# Fitting a minibinder to a DUF2202 protein

The surface this binder covers is mostly helical, with hydrophobic patches set among charged and polar side chains, many of them acidic. It belongs to a DUF2202 domain-containing protein from an Ignavibacteria bacterium, and the 80-residue minibinder lays its first helix across it.

Target sequence: MGCSDYNSTEPITDNLIENNRSSFSIDINSFPYEEISDVEKAGLIFMREEEKLARDIYKEMFHLYGAKVFNNIATSEQTHMNSIKLLLDKYSIEDPVLNDVAGNFNDSNLQNIYNELFEKGSVSLIEAMKVGAVIEEIDIVDLQRSIESDEVNNEDILFVYNNLLKGSANHLRSFVRNLNMQGVSYSPQYLDNETYSKILNGQI

Starting binder: MEDKLDIIIKISRDFRALFVRVSALAKKARKIKSEEERKKLIKRLKEFEKEYEKMKGKSGMKTEPLEELFKEVKEALEKN

Modelled complex:
Amino acid sequence: MGCSDYNSTEPITDNLIENNRSSFSIDINSFPYEEISDVEKAGLIFMREEEKLARDIYKEMFHLYGAKVFNNIATSEQTHMNSIKLLLDKYSIEDPVLNDVAGNFNDSNLQNIYNELFEKGSVSLIEAMKVGAVIEEIDIVDLQRSIESDEVNNEDILFVYNNLLKGSANHLRSFVRNLNMQGVSYSPQYLDNETYSKILNGQI
Amino acid sequence: MEDKLDIIIKISRDFRALFVRVSALAKKARKIKSEEERKKLIKRLKEFEKEYEKMKGKSGMKTEPLEELFKEVKEALEKN
């Protein structure tokens, strides 16, 4: 975490892989334990599976098309999932990911979103890259809403959410860059234009 | 014309937003100090229940956490 949560403008490369576990785990445990609200608990449960959805889609797209961007970002999404798992364990929250079966979700809406995104990404490599950008937009919107919520106050949760937000911004830039290299322009589907422009320019 | 993904995402977000609002209502219901406040919270509960019924018919999703919160609000309003 310490090495990777900073460099939002670099390509998705070995940097994300190198800083997986030990530094981030230590940082979360250094935060005091705070009483957790129902909203914070529900948010962690949701985010655990939303990060899994991203990972599972990108693994499938990598198997279908072999494009390195999917494998690199799937590895990053595993790190994001692990970060949320640490919080679930810290707060004694039952993990919605029981057997870690790819493509299976406890949250019915995330299951439906996964199914739609898998279908859309199975059309072609270009559509798969658009699906990647869409997933990262959805993640960014959900993370921003959580960070801005008056009901999300625990510093360890906000720390993790902000790191995930930076990671998702970097992932979005990577998918848009890959689309541009294929001669395809991408317009935001869920982010407002101002936020999207800030992300592409490295300001987020 | 909205596609299926847009509809599903909106349903997911609307449920989560309603969960937040009902959770806040439960907190207020446990701390009621006056009959006037109680009446305002009952009115708001009815508004949230109407909103929920619109979503429930559309989503087909698991609703137990939100239904449990509604139950908690109702119990708190009856006690206070």

Every structure and binding effect here is a computed best guess, and none has been measured. Each variant is built on the incumbent, the best design so far, and its substitutions are kept only if it takes over. Residues belong to the binder unless labelled as the target's.

## Tyr11 and Tyr23

Tyrosine in place of both Ile11 and Ser23 is predicted to bind far more weakly than the start. The originals only graze the target, at its Asn109 and its Asp38 and Val39 respectively. No reliable pose emerges, perhaps because the rings lack room.

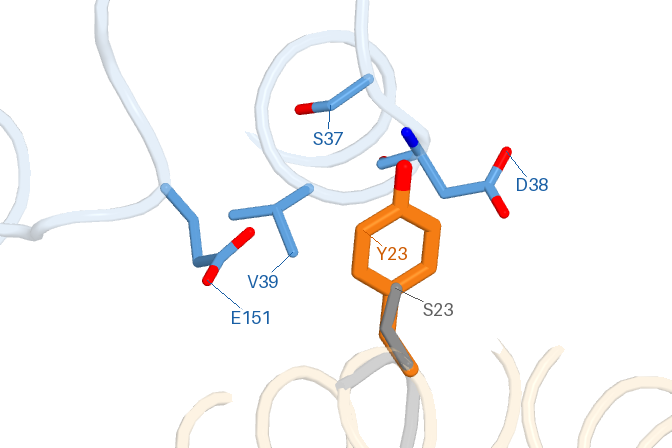
Tyrosine in place of Ser23, overlaid on the earlier pose near target Asp38 and Val39, with the old side chain gray, the new orange and target residues blue. Each close-up shows one of several predicted models, with close polar atoms joined by dashes; the text counts only contacts that most of the models share.

## His3, Ile5 and Glu6

The variant with histidine in place of Asp3, isoleucine in place of Leu5 and glutamate in place of Asp6 shows greatly reduced predicted binding. The originals supply a salt bridge to target Lys120, packing against target Ile113 and Leu117, and a hydrogen bond to target Tyr190. Without them, placement is uncertain.

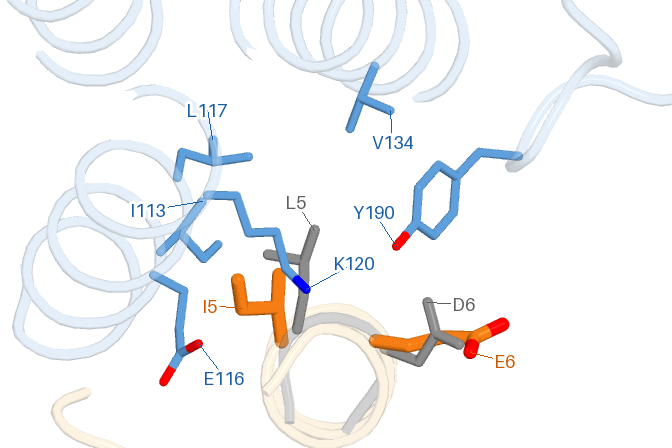
Ile5 and Glu6, overlaid near target Leu117, Lys120 and Tyr190.

## Ile5 and Glu16

With isoleucine in place of Leu5 and glutamate in place of Arg16, binding is expected to fall sharply. No dependable pose remains. Arg16 pairs with target Asp142, so glutamate plausibly turns attraction into repulsion.

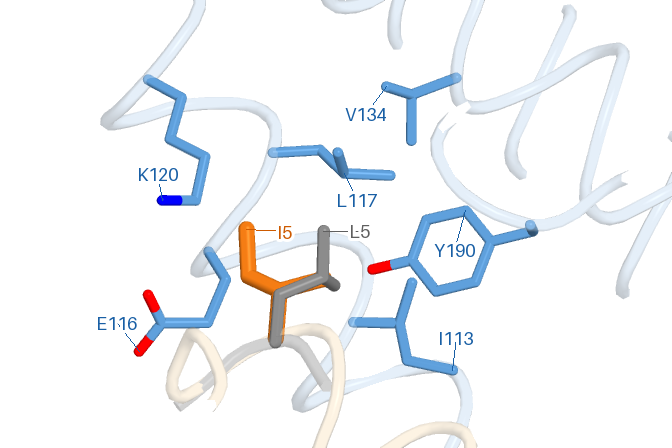
Ile5, overlaid near target Ile113, Leu117 and Lys120.

## Tyr12, Ile61 and Pro62

Tyrosine in place of Ser12, isoleucine in place of Met61 and proline in place of Lys62 give weaker predicted binding. Tyr12 reaches target Phe46 and Leu110 and hydrogen-bonds to target Glu50, but the binder's loop lets go of target Asn106 and Asn109. The gains apparently fail to cover the losses.

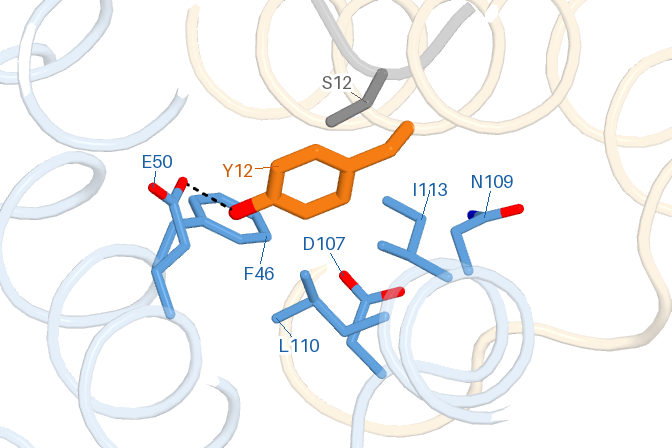
Tyr12 among target Phe46, Glu50, Asn109 and Leu110.

## Tyr4, Leu15 and Pro19

The variant with tyrosine in place of Lys4, leucine in place of Phe15 and proline in place of Phe19 shows much poorer modelled binding. The pose shifts, and Lys4's salt bridge to target Glu116 disappears along with Phe19's packing. Proline may also disrupt the helix.

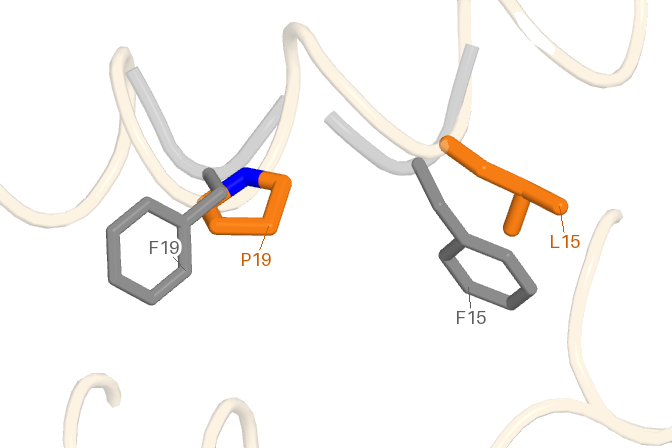
Pro19 and Leu15, with the old binder overlaid on the new pose.

## Gly23 and Thr42

With glycine in place of Ser23 and threonine in place of Ile42, binding is expected to increase, and both enter the incumbent. Gly23 only brushes target Val39, and Thr42 has no lasting contact. However, Val20 and Ala24 now meet target Glu151, and Arg30 pairs with target Asp38. Glycine may let the helix settle closer, though neither substitution is tested alone.

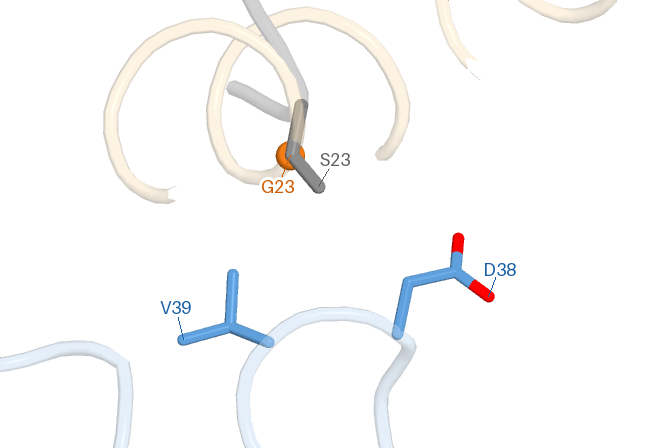
Gly23 beside target Asp38 and Val39.

## Glu46 and Val63

Against this incumbent, glutamate in place of Lys46 and valine in place of Thr63 give far weaker predicted binding. Neither position holds the target before or after, so direct contacts offer no explanation. Elsewhere, Arg30's salt bridge and Lys62's hydrogen bond are lost.

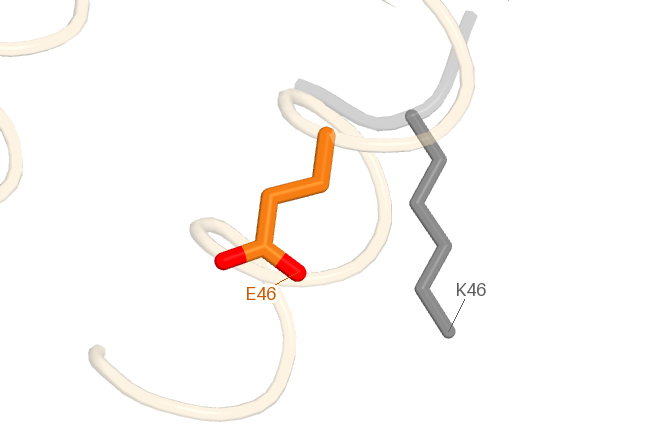
Glu46, with the old binder overlaid on the new pose.

## Leu13 and Ala20

The variant with leucine in place of Arg13 and alanine in place of Val20 shows reduced computed binding. Leucine still rests against target Val141 but has no charge to offer target Asp142. The shorter alanine scarcely reaches target Val39 and Glu151.

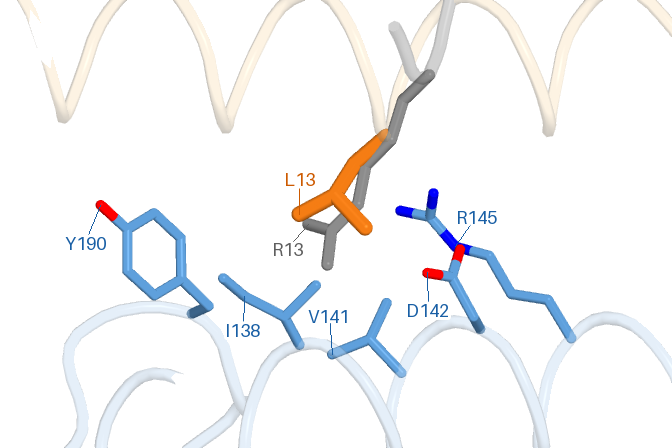
Leu13 near target Val141, Asp142 and Arg145.

## Glu4 and Leu19

With glutamate in place of Lys4 and leucine in place of Phe19, binding is expected to drop steeply. Target Glu116 now faces a like charge instead of a salt-bridge partner. Leu19 touches target Val39, giving up the ring's contacts with target Asp38 and Ala42.

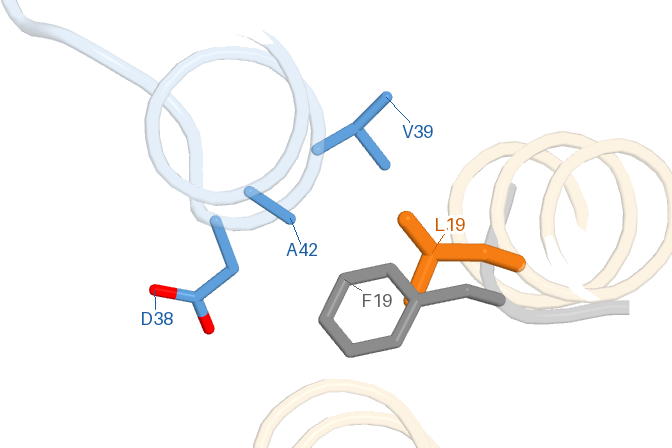
Leu19 near target Asp38, Val39 and Ala42.

## Tyr12, Tyr20 and Asp21

Tyrosine in place of Ser12 and Val20, with aspartate in place of Arg21, gives far weaker predicted binding. Both rings add packing and hydrogen bonds, but Lys27 and Arg30 lose their salt bridges to target Glu151 and Asp38. The added bulk may displace that end of the helix.

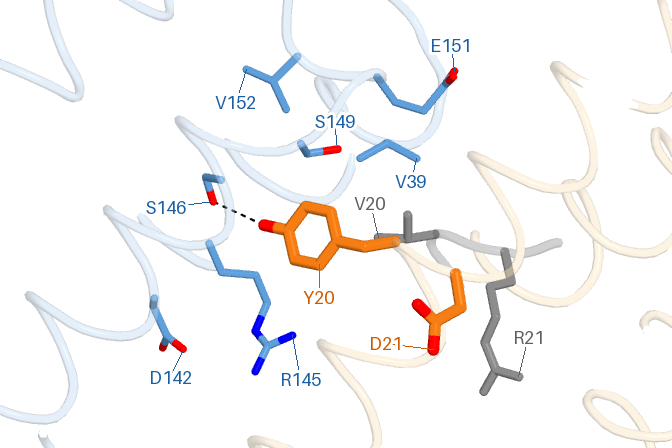
Tyr20 and Asp21, with target Val39, Arg145 and Ser146.

## Trp16 and His24

The variant with tryptophan in place of Arg16 and histidine in place of Ala24 shows greatly reduced modelled binding. Tryptophan keeps contact with target Phe46 and spreads onto target Ala42, while histidine reaches target Asp150. That packing seems a poor trade for Arg16's salt bridge to target Asp142.

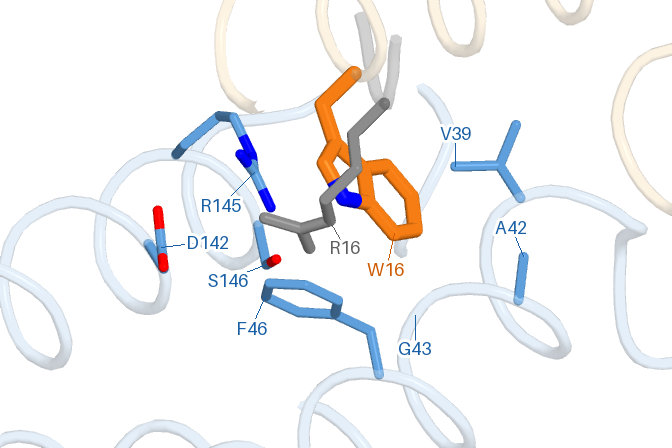
Trp16 near target Ala42, Phe46 and Asp142.

## Ile5 and Ile30

With isoleucine in place of both Leu5 and Arg30, binding is expected to decrease sharply, and the pose becomes uncertain. Ile30 cannot form the salt bridge to target Asp38. Ile5 branches nearer the backbone than leucine and may fit its patch poorly.

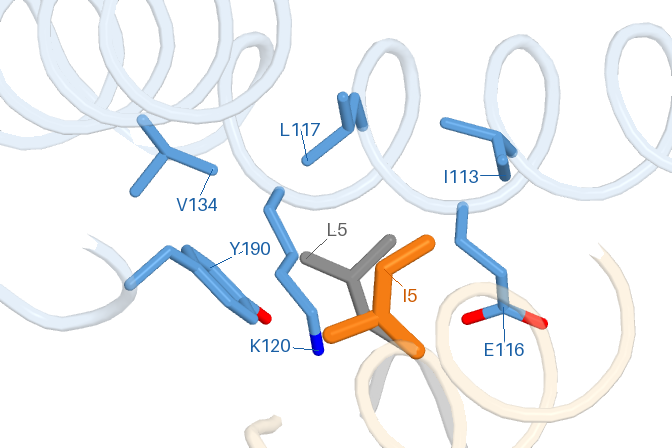
Ile5 with target Ile113, Leu117 and Lys120.

## Ala5, Tyr19 and Ala69

Alanine in place of Leu5 and Leu69, with tyrosine in place of Phe19, gives far weaker predicted binding. No convincing pose forms. Alanine probably cannot match Leu5's reach to target Leu117, and the other substitutions both alter residues resting on target Asp38.

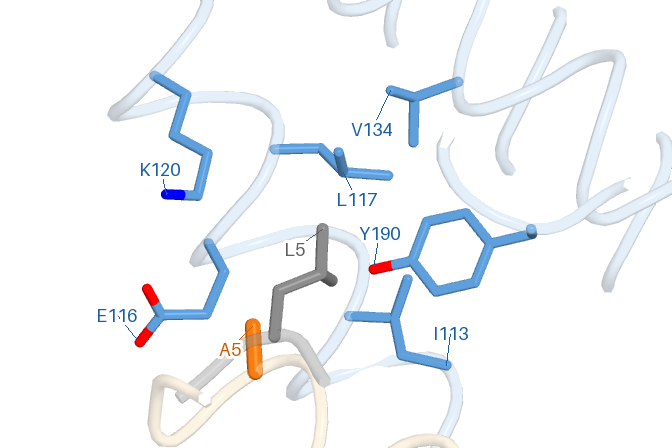
Ala5, overlaid near target Ile113, Leu117 and Lys120.

## Val6, Phe9 and Met13

The variant with valine in place of Asp6, phenylalanine in place of Ile9 and methionine in place of Arg13 shows much lower computed binding and no trustworthy pose. Target Tyr190 and Asp142 each lose a polar partner, and phenylalanine may crowd the space by target Ile113 and Ile138.

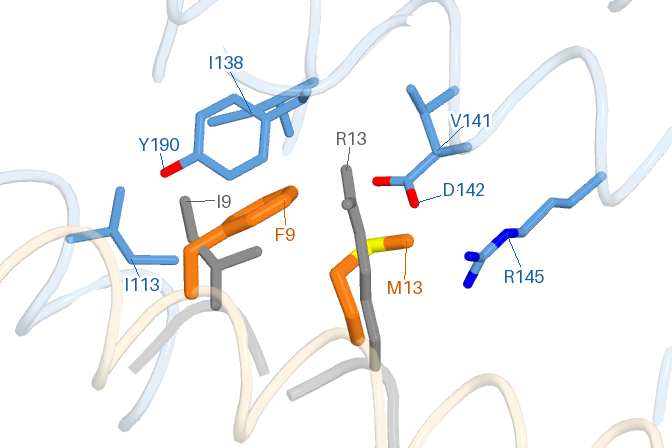
Phe9 and Met13 with target Ile138, Asp142 and Tyr190.

## Glu3 and Leu12

With glutamate in place of Asp3 and leucine in place of Ser12, binding is expected to fall far below the incumbent's. Leu12 gains target Phe46, but Glu3 drops the salt bridge to target Lys120 despite keeping the charge. Leu5 also loses target Leu117 and Lys120.

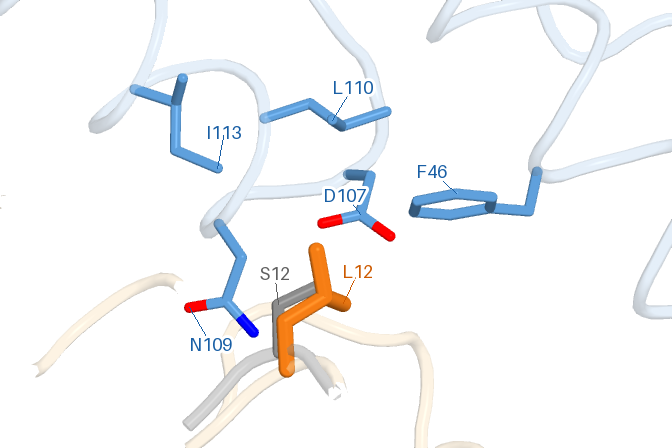
Leu12 near target Phe46 and Asn109.

## Leu8, Ile61 and Val63

Leucine in place of Ile8, isoleucine in place of Met61 and valine in place of Thr63 give stronger predicted binding, and all join the incumbent. Leu8 keeps target Asn112 and Ile113 and adds target Glu116. Position 61 trades a backbone hydrogen bond to target Ser108 for packing against target Asn109, which Val63 grazes. Ile61 and Val63 each appeared in a losing variant, so helix-friendly Leu8 is a tempting but unproven explanation.

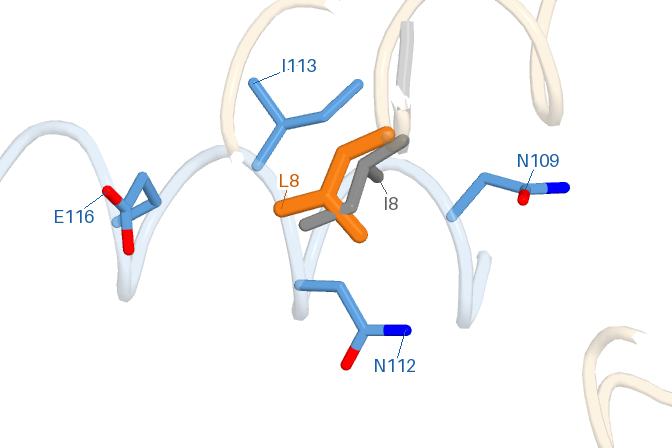
Leu8 beside target Asn112, Ile113 and Glu116.

## His13 and Phe16

The variant with histidine in place of Arg13 and phenylalanine in place of Arg16 shows greatly reduced predicted binding. Histidine hydrogen-bonds to target Asp142 and Arg145, but both arginine salt bridges vanish, and Phe16 makes only glancing contact.

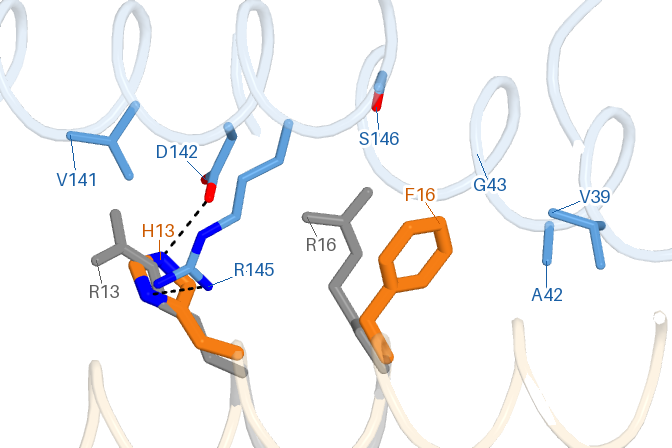
His13 and Phe16 near target Val39, Asp142 and Arg145.

## The resulting design

The best design carries Leu8, Gly23, Thr42, Ile61 and Val63. Its interface is confidently modelled, and it is predicted to bind far better than the start.

Final binder: MEDKLDILIKISRDFRALFVRVGALAKKARKIKSEEERKKLTKRLKEFEKEYEKMKGKSGIKVEPLEELFKEVKEALEKN

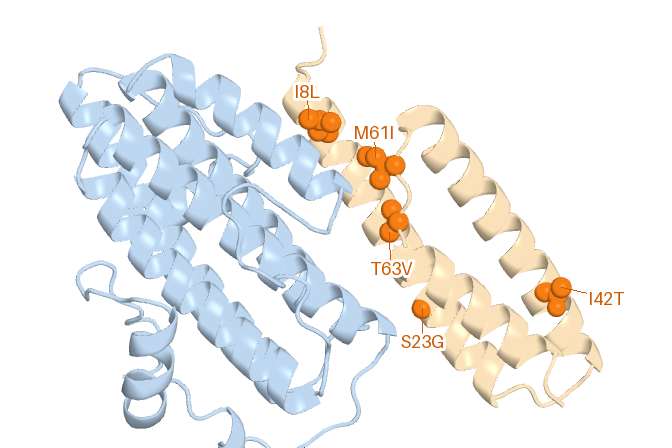
The final complex, with the target pale blue, the binder pale orange and substituted side chains as orange spheres.

## What this target wants

The predictions favor a helix with a closely fitted hydrophobic stripe: Leu5, Leu8 and Ile9 over the patch around target Ile113, Leu117, Ile138 and Tyr190, and Phe19 over target Val39 and Ala42. Because substitutions came in groups, each individual preference is an inference.

They also favor complementary charges: Arg13 and Arg16 at target Asp142, Lys4 at target Glu116, Lys27 at target Glu151, Arg30 at target Asp38 and Asp3 at target Lys120. Asp6 adds a hydrogen bond to target Tyr190.

Positions 12 and 23 seem best kept small. The predictions argue against replacing Leu5 or Phe19, reversing paired charges, or trading salt bridges for bulky rings, even when those rings touch more of the target.